Scientist: The target is a bacterial nucleotidyltransferase, or possibly one domain of it. Its site is mostly a helix, with adjoining loops and a short stretch of strand. The binder is an 83-residue minibinder.

Target sequence: MADRTDLKAALKIVEKYAELLKETMDVKGVYLFGSFVRGGFDEDSDIDVAVISDEFNGDIVDDTLKLMRIRRKVDNRIEPHPFLAKDFNENNPFVRELMSNNIKVA

Starting binder: LRGVDLEELRQMTQEYAMDVLGLPSSKLQVEVERVSDNILKITFKIKDDNGNVIDSQSVYIMSERQYNRLRRMLRRHRERRSQ

The two are predicted to dock like this:
């Protein structure tokens, strides 16, 4: 229905998010994944974004809240997923799935 | 994770999230639920002026190690605010 146009719009949103993140932290990577990449999204779909940085402290609550604070300046549909660079590898089943179907934005 | 005081975790996480997100208690509701003996789900719900949930996100605590790290961070935050 509105898949290719919505994907292009989602990419612009995530690009803006990545720019703001880089102003506040050392970003090793930003990936768009999930329904916007696989297809099957709708108006209620989250924009799933993986953010990789060595500056995360490894507390999932704290790291996620910091990312949520910044996404509120961009688009609240962004669902951020923080990763320490050391944890962003193929040994993690979630990361393996993510790496099979994504768009690297930064 | 059987011995975790869910209401204490909720309250401490609420306090922290309000500060990090810059939101008053009327616009942020933190919920904690036990998914299983070894998994806790923490949901952050952001509300509008009418109390309607307009945004939410969840994270999962899946080990004692994750819980202990979180609890330590939350306790440090509370101590810093109470000095």
């Amino acid at each position: 229905m509105a898949d290719r146009t919505d994907l292009k719009a989602a990419l612009k949103i995530v690009e803006k998010y990545a720019e703001l993140l880089k102003e506040t932290m050392d970003v090793k990577g930003v990936y768009l994944f999930g329904s916007f990449v696989r297809g099957g999204f709708d108006e209620d779909s989250d924009i799933d974004v993986a953010v990789i940085s060595d500056e995360f402290n490894g507390d999932i609550v704290d790291d996620t809240l910091k990312l949520m604070r910044i996404r509120r300046k961009v688009d609240n549909r962004i669902e951020p997923h923080p990763f320490l660079a050391k944890d962003f590898n193929e040994n993690n089943p979630f990361v393996r799935e993510l790496m099979s179907n994504n768009i690297k934005v930064a | 994770l059987r011995g975790v005081d869910l209401e204490e975790l909720r309250q401490m996480t609420q306090e922290y999230a309000m500060d990090v997100l810059g939101l008053p208690s009327s616009k942020l509701q933190v919920e904690v639920e036990r998914v299983s003996d070894n998994i806790l789900k923490i949901t952050f719900k952001i509300k509008d002026d009418n109390g309607n949930v307009i945004d939410s996100q969840s994270v999962y605590i899946m080990s004692e190690r994750q819980y202990n790290r979180l609890r330590r961070m939350l306790r440090r935050h509370r101590e810093r605010r109470s000095q």

Colleague: The structures and outcomes here all come from computation, and nothing is measured. Each step is compared with the parent, the best design so far.

Scientist: Which way does p.Tyr16Leu shift predicted affinity?

Colleague: Upward, so it becomes the parent. In the binder's first helix, Tyr16 lies against target Asp62 and Leu65 and hydrogen-bonds to Asp62. Leucine gives up that bond but touches both residues, while binder Val20 gains contact with target Lys66. A smaller hydrophobic side chain may let the helix settle better.

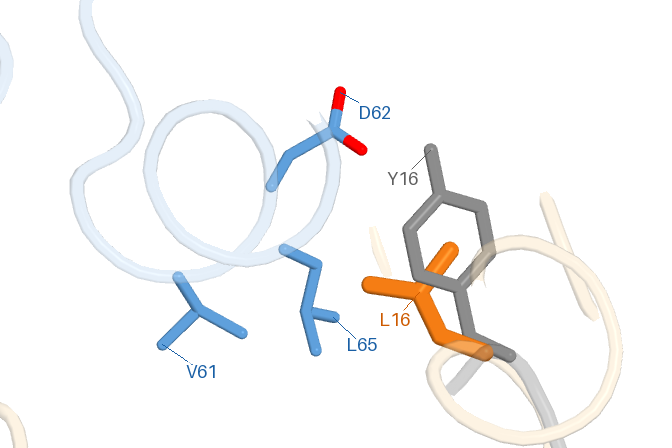
The p.Tyr16Leu swap near target Val61, Asp62 and Leu65, with the old side chain gray, the new one orange and target residues blue. Here and below, any dashes link polar atoms that lie close in one sampled model; some don't hold up in repeat predictions, and the text doesn't count them.

Scientist: Is p.Ser25Ala/p.Ser58Thr predicted to strengthen or weaken binding?

Colleague: To strengthen it, and both swaps carry forward. Loop position 25 has no lasting target contact, and strand position 58 only grazes target Glu79, before and after. Elsewhere, binder Ile46, Asp55 and Ser56 gain contacts with target Met68, Arg72 and Arg71 respectively, while some other packing is lost. The effect looks indirect, and neither swap can be credited alone.

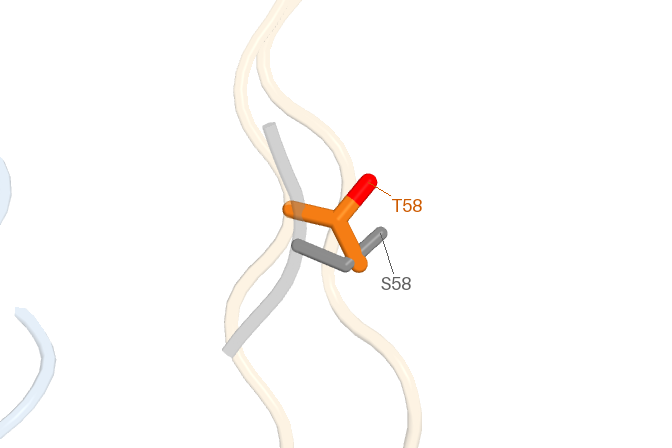
The p.Ser58Thr swap, with no target residue near enough to draw.

Scientist: Weaker or stronger with p.Ala17Val/p.Leu70Asn?

Colleague: Much weaker, in the prediction. Position 17 still touches target Leu65. In the binder's second helix, Leu70 rests on target Asp59 and Val61, with a backbone hydrogen bond to Asp59; asparagine trades all that for contact with Ile60. Binder Leu16 also leaves target Asp62 and Leu65. Lost hydrophobic cover or crowding by valine could be responsible.

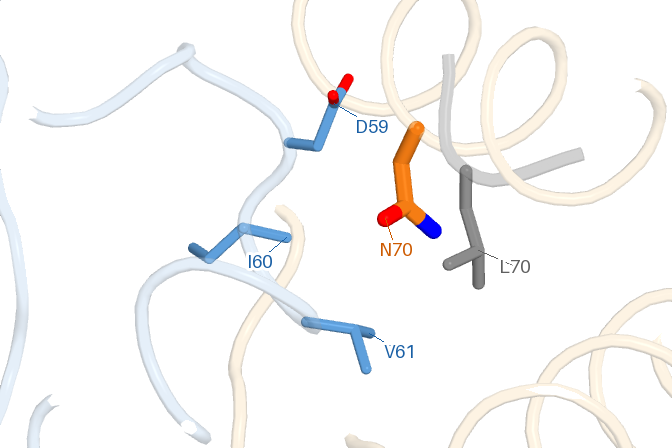
The p.Leu70Asn swap near target Asp59, Ile60 and Val61.

Scientist: Where does p.Gln57Gly take affinity?

Colleague: Sharply downward, by prediction. From the binder's third strand, Gln57 lies across target Thr64, Met68 and Pro80 and hydrogen-bonds to Arg71. With glycine, no reliable bound arrangement emerges. Removing the side chain presumably costs those contacts and may loosen the strand.

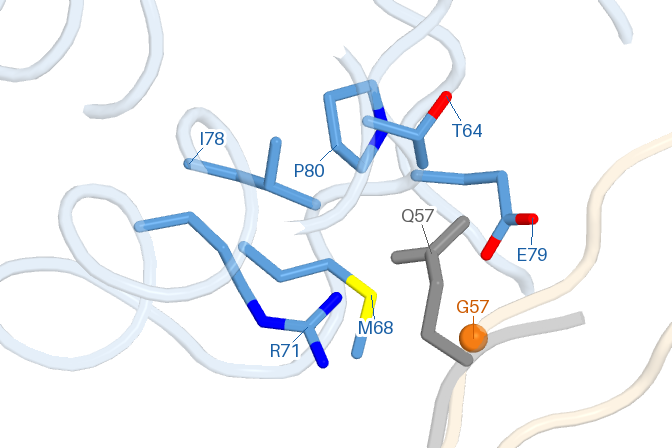
The p.Gln57Gly swap among target Thr64, Met68, Arg71, Glu79 and Pro80.

Scientist: Should p.Phe44Met/p.Val59Thr strengthen or weaken binding?

Colleague: It is predicted to weaken it greatly. Binder Phe44, on the second strand, covers target Leu65 and Met68, and binder Val59, on the third, meets target Ile60 and Thr64. The variant cannot be placed with confidence. Exchanging a rigid ring for a flexible chain and a methyl for a hydroxyl may suit this hydrophobic patch poorly.

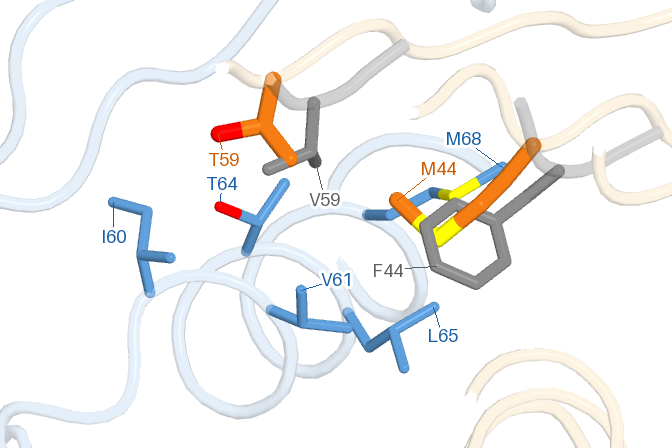
The p.Phe44Met/p.Val59Thr swaps facing target Ile60, Val61, Thr64, Leu65 and Met68.

Scientist: And p.Ile61Tyr, weaker or stronger?

Colleague: Far weaker, as modelled, with no dependable placement. Binder Ile61, on the third strand, only brushes target Ile60 and Val61, so lost contacts explain little. Tyrosine may be too large there or may disturb the binder's fold.

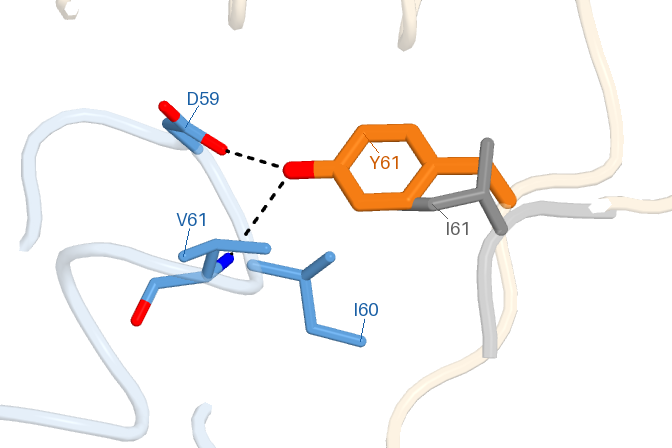
The p.Ile61Tyr swap near target Asp59, Ile60 and Val61.

Scientist: In which direction does p.Thr13Leu move affinity?

Colleague: Predicted affinity rises greatly, making this the parent. Both side chains, in the first helix, just skim target Val61, so direct contact doesn't explain it. Binder Phe44 regains Val61 and binder Gln57 gains a hydrogen bond to target Glu79, although binder Leu16 and Leu21 each lose a contact. Leucine favors helices and may steady the binding face.

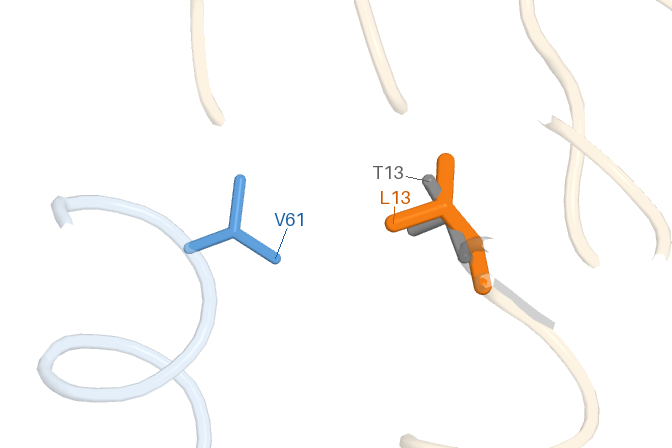
The p.Thr13Leu swap beside target Val61.

Scientist: Is p.Ala17Gly/p.Gln57Glu expected to strengthen or weaken binding?

Colleague: The prediction is weaker binding. Binder Ala17 nestles against target Leu65, which glycine hardly reaches. Binder Glu57 keeps target Thr64 and Met68 and forms a salt bridge with Arg71, but loses Pro80 and puts a negative charge near Glu79. This step alone cannot separate the two swaps.

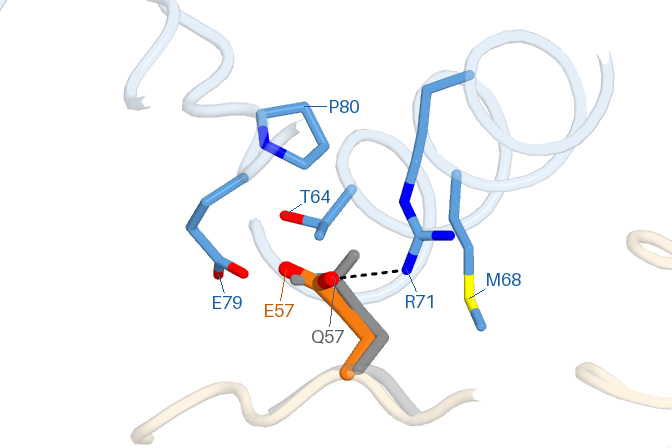
The p.Gln57Glu swap among target Thr64, Met68, Arg71, Glu79 and Pro80.

Scientist: Weaker or stronger with p.Lys45Leu?

Colleague: Neither, by prediction, so the parent stays. Position 45 is on the binder's second strand, and neither side chain engages the target consistently.

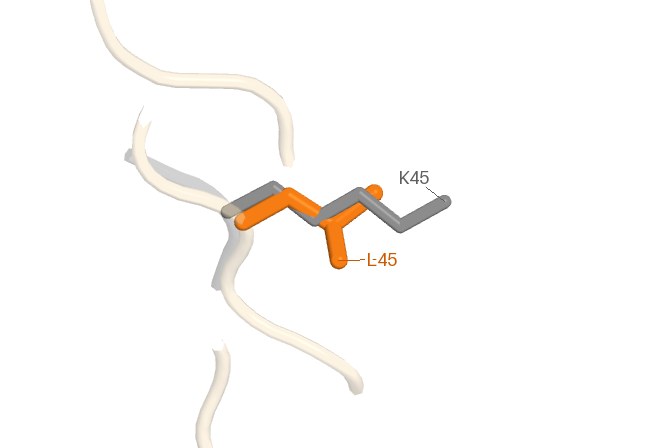
The p.Lys45Leu swap, with no target residue within drawing range.

Scientist: Which way does p.Gln57Glu alone shift affinity?

Colleague: Neither way; predicted affinity is about level, and the parent keeps glutamine. The salt bridge to target Arg71 may offset the lost Pro80 contact and the change from hydrogen bonding to repulsion at Glu79. That points to binder Gly17 as the likely problem in the earlier pair, perhaps through poorer packing or a less stable helix.

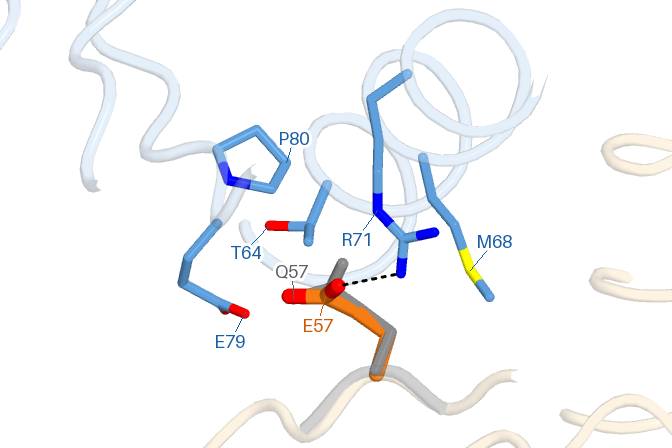
The lone p.Gln57Glu swap among target Thr64, Met68, Arg71, Glu79 and Pro80.

Scientist: Does p.Phe44Leu/p.Ile46Met strengthen or weaken predicted binding?

Colleague: It weakens it severely, leaving no trustworthy complex. Along the binder's second strand, Phe44 touches target Val61 and Leu65, and Ile46 touches target Met68 and Arg72. Both replacements are hydrophobic, so shape probably matters too, though either swap could be the cause.

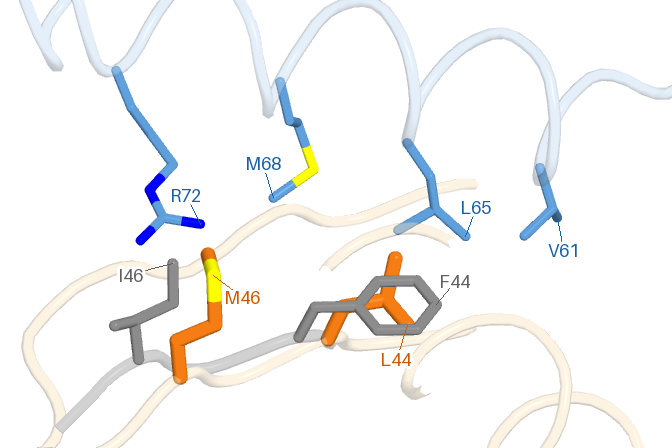
The p.Phe44Leu/p.Ile46Met swaps facing target Val61, Leu65, Met68 and Arg72.

Scientist: Is the binder weaker or stronger with p.Arg65Glu?

Colleague: Neither, as computed. This reverses a charge in the binder's second helix, but neither residue has a regular partner on the target. The swap isn't kept.

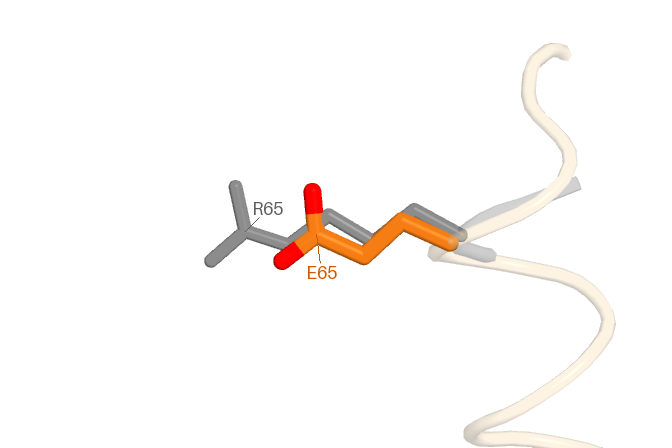
The p.Arg65Glu swap, with no target residue close enough to show.

Scientist: Up or down for p.Arg2Lys?

Colleague: Predicted affinity stays about where it is, and the parent stands. The swap preserves a positive charge in the binder's opening loop, which makes no sustained target contact either way.

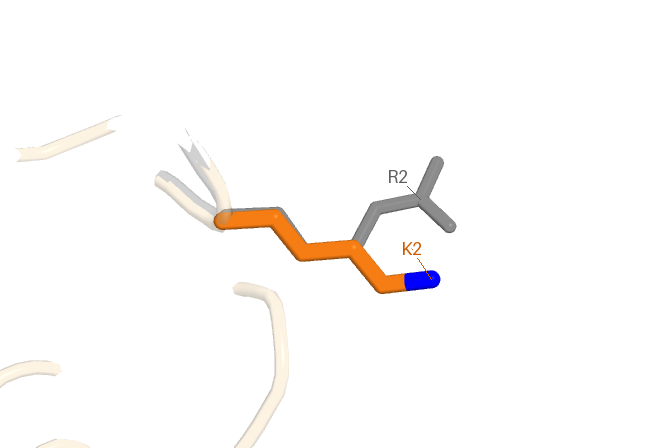
The p.Arg2Lys swap, with no target residue near enough to appear.

Scientist: Would p.Met18Gln strengthen or weaken binding?

Colleague: Neither; predicted binding is much the same, so methionine stays. Although it sits in the binder's first helix, position 18 forms no persistent target contact, whether hydrophobic or polar.

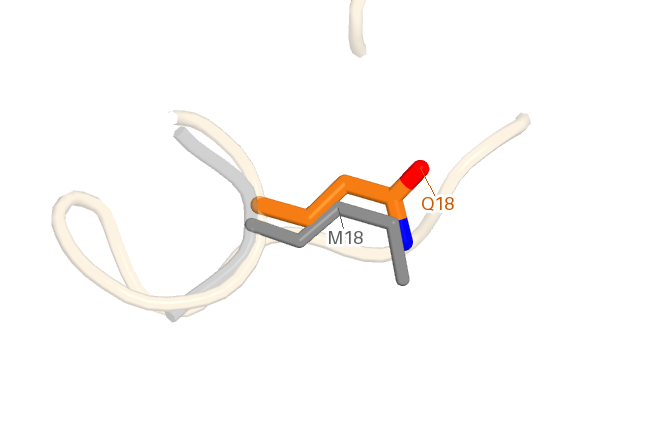
The p.Met18Gln swap, with no target residue in range.

Scientist: Weaker or stronger for p.Leu21Phe/p.Asp55Ile?

Colleague: Much weaker is the prediction, and the binder's placement becomes uncertain. Binder Leu21, in the first helix, sits against target Met68 and Arg69. Binder Asp55, on the third strand, touches target Asn76 and forms salt bridges with Arg71 and Arg72. Isoleucine cannot pair with those charges, and phenylalanine may crowd its neighbors; their shares are unknown.

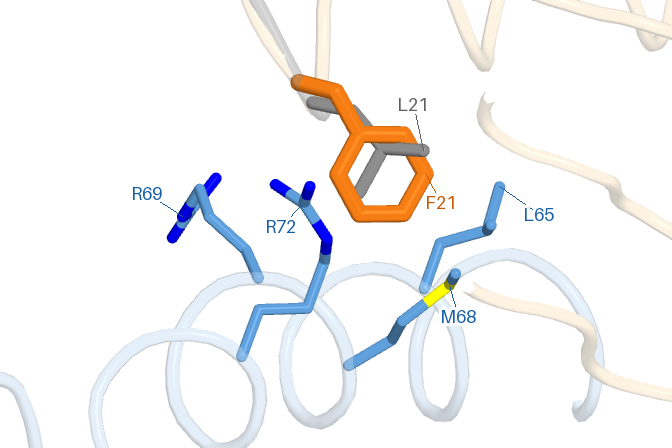
The p.Leu21Phe swap, laid onto the parent's pose, near target Leu65, Met68, Arg69 and Arg72.

Scientist: How does affinity move with p.Leu16Asp/p.Ile61Arg?

Colleague: Steeply downward, in the prediction. Binder Asp16 gives up leucine's contact with target Leu65 and brings a like charge near Asp62. Binder Arg61 turns a glancing contact into a salt bridge with target Asp59, but binder Arg69 and Leu70 lose their hold on that residue. Repulsion, displacement or both may outweigh the new bridge.

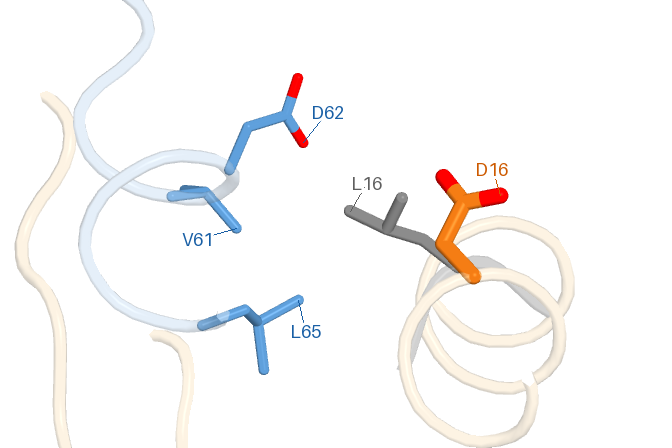
The p.Leu16Asp swap near target Val61, Asp62 and Leu65.

Scientist: Is p.Met73Leu predicted to strengthen or weaken binding?

Colleague: Neither, and it isn't adopted. From the binder's second helix, both side chains lie against target Asp59 and Asp62, so their similar bulk seems to serve equally.

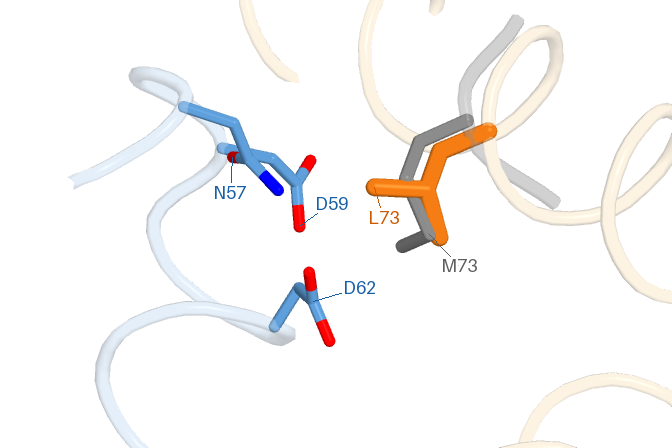
The p.Met73Leu swap near target Asn57, Asp59 and Asp62.

Scientist: Which design is best overall?

Colleague: The one carrying p.Thr13Leu/p.Tyr16Leu/p.Ser25Ala/p.Ser58Thr. It is predicted to bind far better than the start, with a confidently modelled interface.

Final binder: LRGVDLEELRQMLQELAMDVLGLPASKLQVEVERVSDNILKITFKIKDDNGNVIDSQTVYIMSERQYNRLRRMLRRHRERRSQ

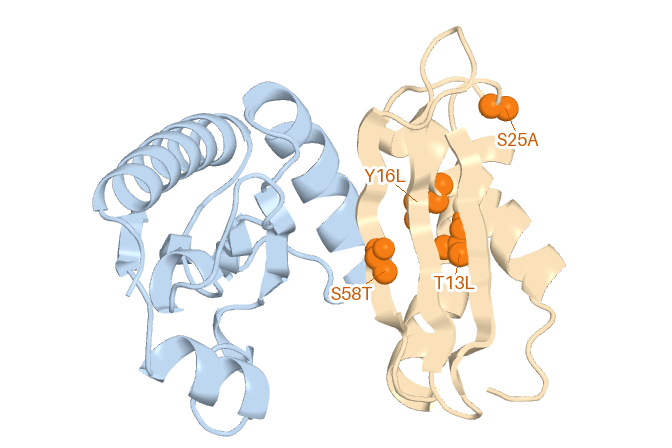
The final complex, with the target pale blue, the binder pale orange and side chains that differ from the start as orange spheres.

Scientist: So what does this target want from a binder?

Colleague: The predictions favor closely fitted hydrophobic side chains over target Ile60, Val61, Leu65 and Met68. The binder supplies Leu16, Ala17, Val20 and Leu21 from its first helix, Phe44, Ile46 and Val59 from its strands, and Leu70 from its second helix. Leucine is also favored at binder position 13, probably for indirect support.

Around that patch, the favored designs place binder Asp55 against target Arg71 and Arg72, and glutamine or glutamate at binder position 57, reaching target Thr64, Met68 and Arg71. Binder Arg69, Leu70 and a methionine or leucine at 73 cover target Asp59.

The predictions argue against glycine at binder position 57, and probably 17, and against tyrosine at 61. With less certainty, since those swaps come in pairs, they discourage reshaping binder Phe44, removing binder Asp55's charge, making the hydrophobic contacts polar, or placing an acid beside target Asp62.